Interviewer: A loop tyrosine, next to a glutamate, marks this site on a DUF5004 domain-containing protein from Pedobacter. Our binder is a nanobody, and both chains are numbered sequentially.

Target: MRKLKFVLIGLLTIVAIGYSCKKEPVDSKLFVERYLTGKWPLRAEIKSTITNNISSPRDTTTFTPIDTTTFTSDLKFIRRAAAVDFTVDATGENIKFSSTPDSTWHIEYLRTGYFKLVYTRKETVGNNVISHVIERDFRK

Starting binder: EVQLVESGGGLVQPGGSLTLSCAASGFIFRFYSSAWYRQAPGKKRELVAGIRSFGLTTYMDSVKGRFTISRDNAKNSVYLQMNSLRAEDTAVYYCARGPSVFDDDDDGIDSWGQGTLVTVSS

Predicted structure:
Amino acid sequence: MRKLKFVLIGLLTIVAIGYSCKKEPVDSKLFVERYLTGKWPLRAEIKSTITNNISSPRDTTTFTPIDTTTFTSDLKFIRRAAAVDFTVDATGENIKFSSTPDSTWHIEYLRTGYFKLVYTRKETVGNNVISHVIERDFRK
Amino acid sequence: EVQLVESGGGLVQPGGSLTLSCAASGFIFRFYSSAWYRQAPGKKRELVAGIRSFGLTTYMDSVKGRFTISRDNAKNSVYLQMNSLRAEDTAVYYCARGPSVFDDDDDGIDSWGQGTLVTVSS
């Protein structure tokens, strides 16, 4: 009992020291997965373009009734009774959904009760570089 | 506690250069957009340059080609390189963070630094 206790304490200390030197691998992915778990109203989808680094006005669509979604602890995203798998990358910066496996969403502004998912697609039209930006606001 | 601490302001001649720095603490820096805003006396605060957490940049027209925003996630810092400075660039410059780089009421900027003064004068 005492020997097992000391081994567990020592093991936790070694792990904590290692992870405190590298915040991102341990804190980020697990942090993001824990914070995503639960019900999240999808409040709005925001579309804009950035042409040669200058942003268009933002075109916001609000959802009425509120489009409540769920991220589960076993990594399912549930929307309108349909479920898909999701994955968070090792740094906690990006999320992918199994329903759209070629699209990566960047996770922005993660705090209590609010985060965004951001998708961008870049194209060149003549001399113009255009970034198409889609943002989804999840706010409790 | 969220902190944004600007530095690098000062007096500079027209045509000169300055680099502004903003040190961030109290939050997971890489998840947030960052921006530089400025406010001249008697004027509205205006976006100068923004950089999203994933690196996408925007600039106001009058600074495009002269100013460069960048970020260093390892140092929790955002920078504004200002070249070819003009008298009209005189302002207090604010570091800002938020879900986006735009200062709108609901989902824009949620934290501001105290500002650093840039004076461009002969």

Designer: Every structure and binding outcome here comes from computation, not experiment.

Interviewer: Is R to H at position 30, with S to H at 53, a downgrade?

Designer: Yes, a large predicted downgrade. In the template, our best design so far, CDR1's R30 forms salt bridges with target E24 and E93, while CDR2's S53 hydrogen-bonds to target H106 and E108. Histidines may reproduce neither arrangement, but the variant has no reliable pose.

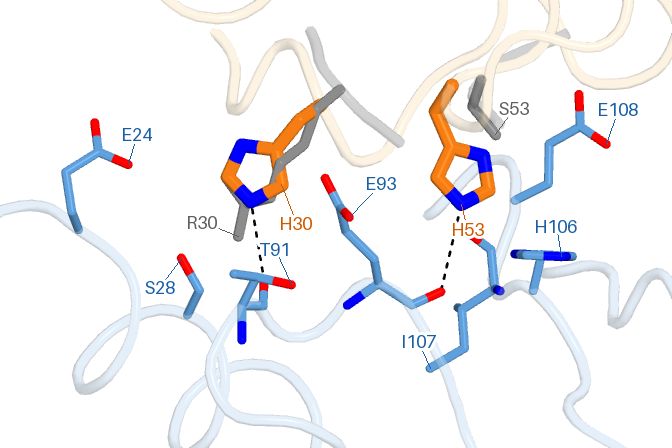
Histidines at 30 and 53 near target E24, E93 and E108, with old side chains gray, new ones orange and target residues blue. In every panel, a dashed line is a polar contact in that particular model; a bond that most other predictions lack is treated as absent in the text.

Interviewer: Is R to I at 52, L to N at 56 and T to R at 57 an upgrade?

Designer: No, a steep computed downgrade, with placement uncertain. The template's R52 pairs with target E108 and E135, L56 rests on target I50, and T57 hydrogen-bonds to target N53. Disturbing any could contribute.

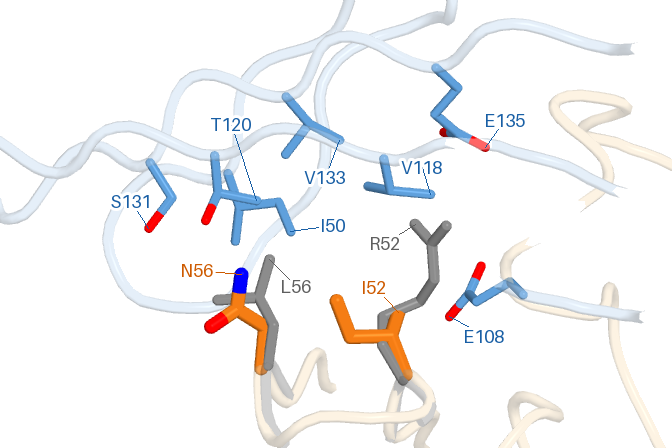
Isoleucine 52 and asparagine 56, overlaid on the template's pose near target I50, E108 and E135.

Interviewer: What happens with R to E at 30 and D to F at 110?

Designer: Predicted binding deteriorates sharply, leaving no trustworthy pose. Target E24 and E93 would plausibly repel glutamate, and phenylalanine cannot make the hydrogen bond from CDR3's D110 to target Y109.

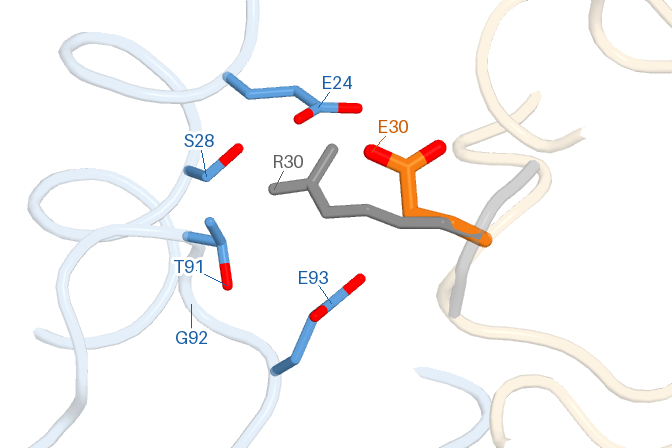
Glutamate 30, overlaid on the template's pose near target E24 and E93.

Interviewer: How do R to Y at 30, R to H at 52 and P to Y at 99 affect affinity?

Designer: Negatively, in the prediction. The binder docks differently, without either arginine's salt bridges. Its Y30 meets target L42, F63, R79 and R136, while H52 and Y99 only graze target P101.

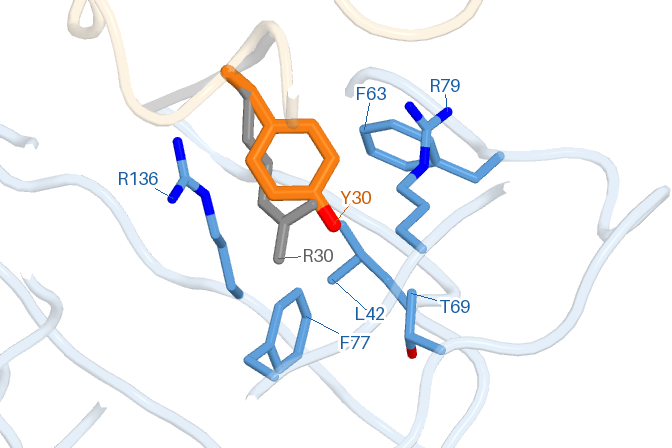
Tyrosine 30 near target L42, F63 and R136, with the old binder overlaid on the new pose.

Interviewer: Does R to L at 52, with F to H at 54, tighten binding?

Designer: No, modelled binding is much weaker, and the pose unresolved. Arginine's charge goes, along with a phenyl ring seated against target H106, V118 and T120.

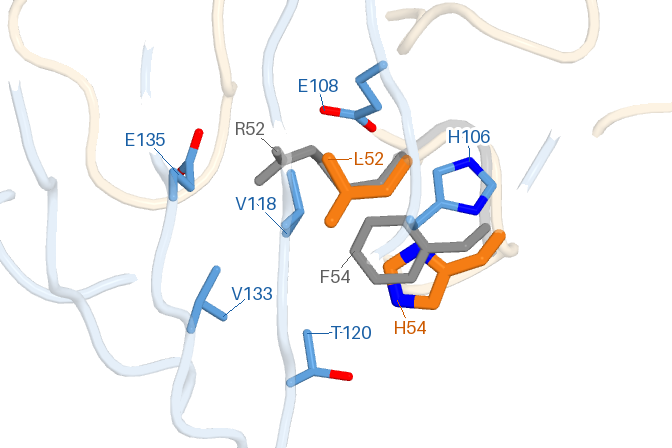
Leucine 52 and histidine 54, overlaid on the template's pose near target H106, E108 and V118.

Interviewer: Should S to K at 33, with Y to L at 59, count as a downgrade?

Designer: No, essentially a lateral move in predicted binding. These positions lose hydrogen bonds to target E108 and N53, respectively. The pose shifts, however, and binder R30 gains a salt bridge to target D27, perhaps compensating. The template stays.

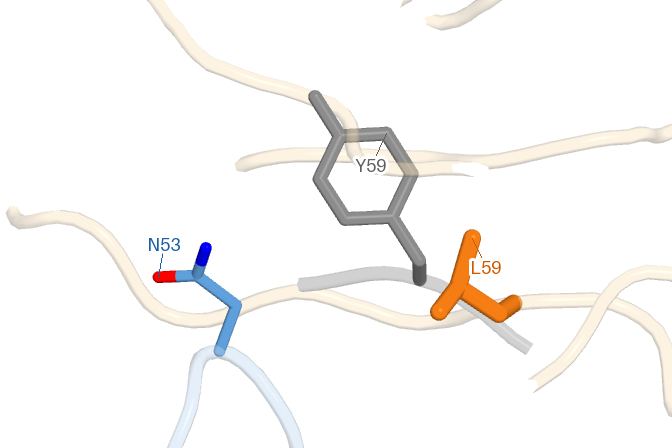
Y to L at position 59, beside target N53.

Interviewer: Is I to A at 28, with F to H at 54, an upgrade?

Designer: No, a predicted downgrade. Alanine loses isoleucine's contact with target F31, and histidine keeps target H106 but loses V118 and T120. Reduced hydrophobic packing is a likely cause.

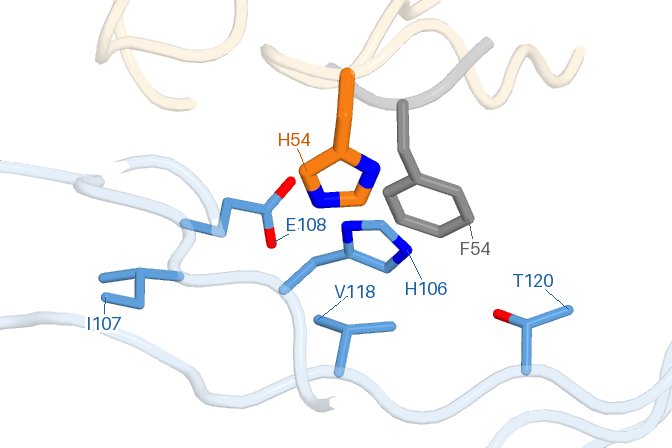
F to H at position 54, near target H106, V118 and T120.

Interviewer: What happens with T to A at 57 and P to F at 99?

Designer: Predicted binding improves, making this the template. Binder A57 keeps only the backbone hydrogen bond to target N53. In a shifted pose, F99 trades proline's packing for a backbone hydrogen bond to target Y109, which binder S33 now bonds too. Neither substitution can be credited alone.

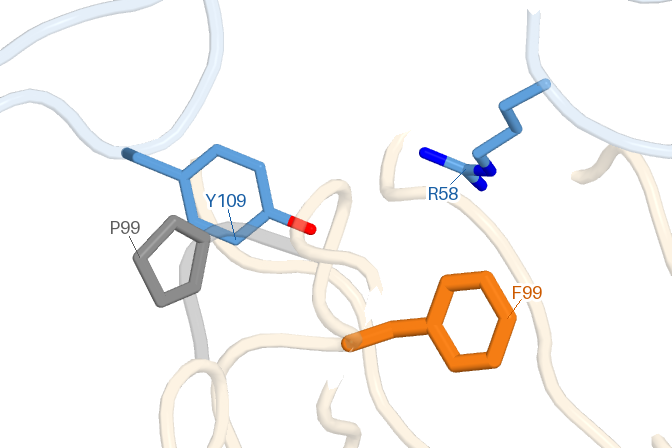
P to F at position 99 near target R58 and Y109, with the old binder overlaid on the new pose.

Interviewer: Is S to I at 33, with R to N at 52, positive, negative or null for affinity?

Designer: Strongly negative, as computed, with no dependable pose. Isoleucine lacks serine's hydroxyl for bonding target E108 and Y109, and asparagine cannot form salt bridges with target E108 and E135.

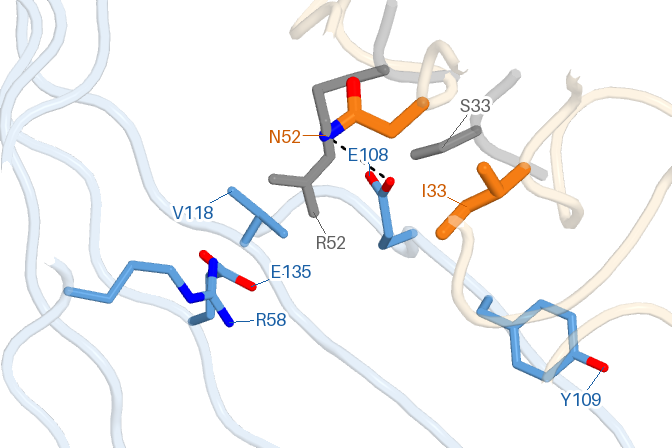
Isoleucine 33 and asparagine 52, with target E108, Y109 and E135.

Interviewer: Does F to K at 54, with A to Q at 57, bind more tightly?

Designer: No, expected binding is far weaker, and the placement unclear. Lysine probably suits the patch around target V118 poorly, though glutamine might also disturb the backbone bond to target N53.

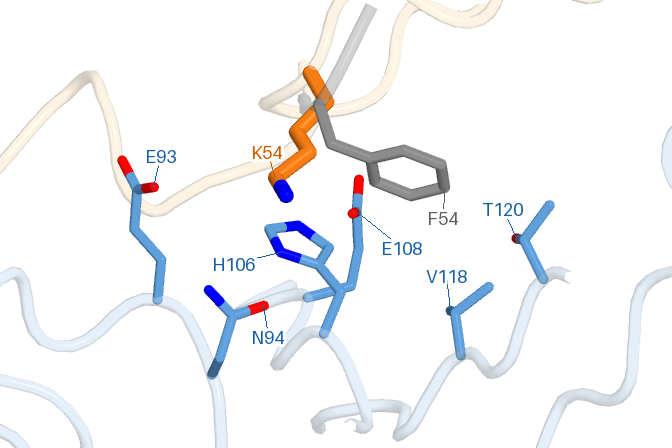
F to K at position 54, with target H106, V118 and T120.

Interviewer: Is R to F at 52, with D to Q at 110, a downgrade?

Designer: No, a predicted upgrade, and our new template. Phenylalanine keeps contact with target V118, giving up two salt bridges but also arginine's proximity to positively charged target K116. Glutamine loses a salt bridge to target R111. The shifted pose brings binder I28 against target C21 and K23, which may help offset those losses.

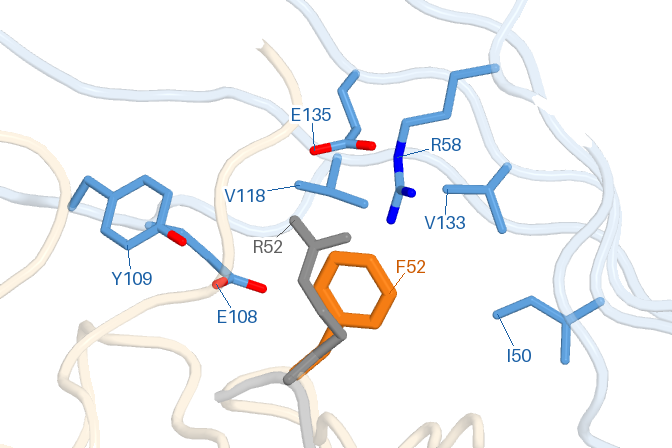
R to F at position 52, near target E108, V118 and E135.

Interviewer: Is I to D at 28, F to R at 52 and T to V at 58 an upgrade?

Designer: No, more of a computed sidegrade, so the template stays. Arginine regains its salt bridges, but aspartate loses isoleucine's contacts. Valine still touches target I50, without threonine's hydrogen bonds to the backbone of target N53 and S55. These effects may cancel.

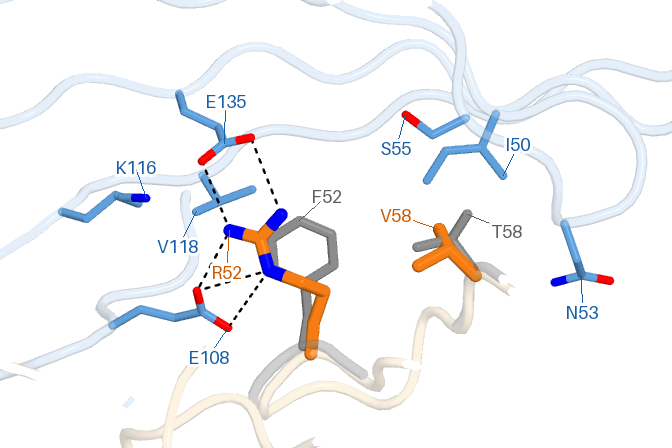
Arginine 52 and valine 58, near target I50, E108 and E135.

Interviewer: What happens with Y to F at 32, T to S at 58 and Q to D at 110?

Designer: Modelled binding improves, and all three carry forward. Binder F32 loses a hydrogen bond but nestles against target Y109, L110 and R111. Serine keeps threonine's hydrogen bonds without touching target I50. Aspartate, unlike glutamine, engages target Y109 and R111, so a closer fit around that loop may explain this round.

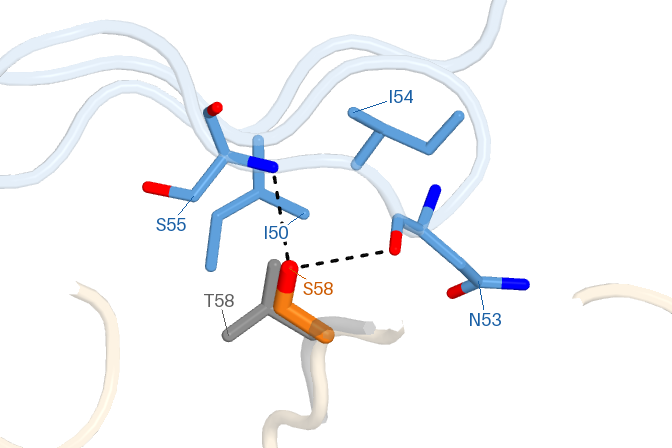
T to S at position 58, near target I50, N53 and S55.

Interviewer: What is the effect of L to Y at 56 with S to P at 100?

Designer: Strongly negative for predicted affinity. Tyrosine keeps target I50 but exchanges S131 for T120, and proline gains a backbone hydrogen bond to target R58. Elsewhere, binder S33 and S58 lose bonds to target E108 and S55, respectively, which may outweigh the gains.

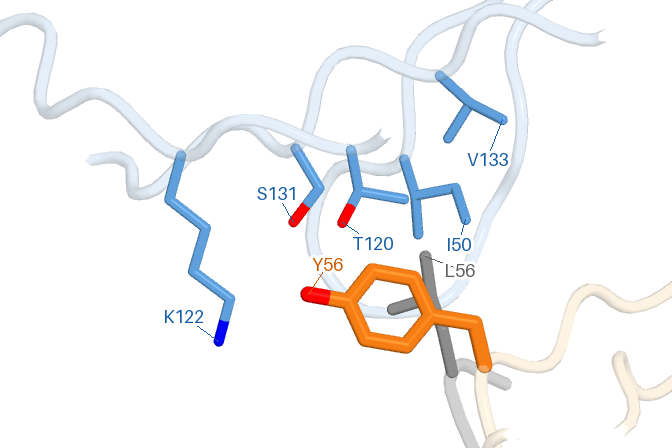
L to Y at position 56, near target I50, T120 and S131.

Interviewer: Does I to H at 28, with S to Y at 53, tighten binding?

Designer: No, it is predicted to be much weaker. Histidine loses target C21 and only brushes target F31. Tyrosine adds contacts with target E93, H106 and I107 but gives up serine's hydrogen bonds to target E108, which may matter more.

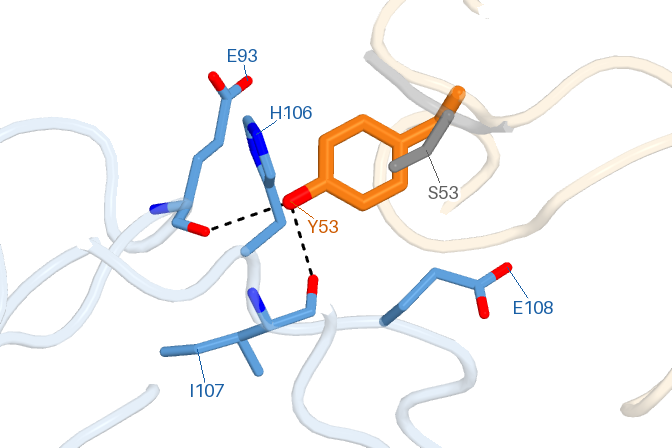
S to Y at position 53, among target E93, H106, I107 and E108.

Interviewer: Is L to I at 56, with F to V at 102, a downgrade?

Designer: Yes, a large one in the prediction. Position 56 leaves target I50 and S131 for T120, while 102 remains peripheral. The pose shifts, and binder S33 loses its bond to target E108. These contacts hardly explain so large a drop.

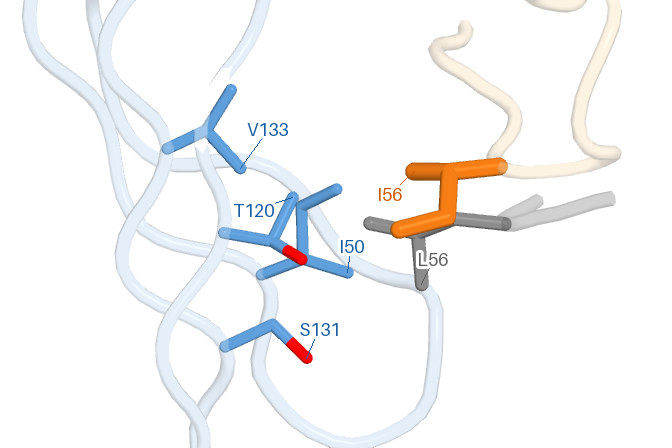
L to I at position 56, near target I50, T120 and S131.

Interviewer: Which design is best overall?

Designer: The one carrying F32, F52, A57, S58 and F99, with D110 restored. It has a confidently modelled interface and is predicted to bind far better than the start.

Final binder: EVQLVESGGGLVQPGGSLTLSCAASGFIFRFFSSAWYRQAPGKKRELVAGIFSFGLASYMDSVKGRFTISRDNAKNSVYLQMNSLRAEDTAVYYCARGFSVFDDDDDGIDSWGQGTLVTVSS

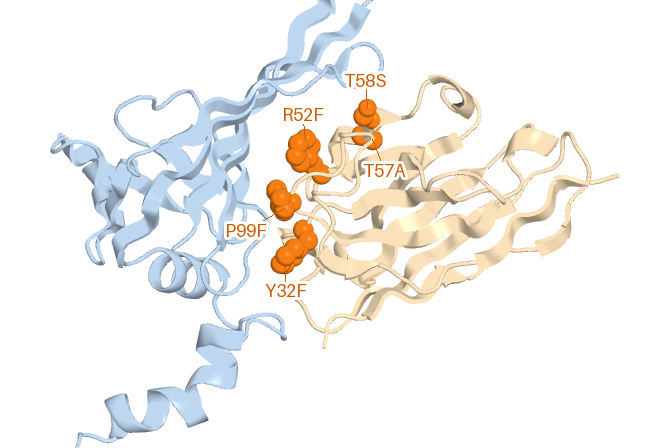
The final complex, target pale blue and binder pale orange, with side chains that differ from the start as orange spheres.

Interviewer: What does this target want from a binder?

Designer: The predictions favor aromatics at binder positions 31, 32 and 99 around the target's Y109 loop, aspartate at 110 facing target R111, and arginine at 30 for target E24 and E93. They favor phenylalanines at 52 and 54 over target V118, leucine at 56 against target I50, and small hydroxyl side chains at 33 and 53 for target E108 and at 58 for the target's backbone.

They disfavor replacing binder R30 or L56, enlarging S53, or putting histidine or lysine at 54. Because the substitutions come in groups, each preference remains an inference.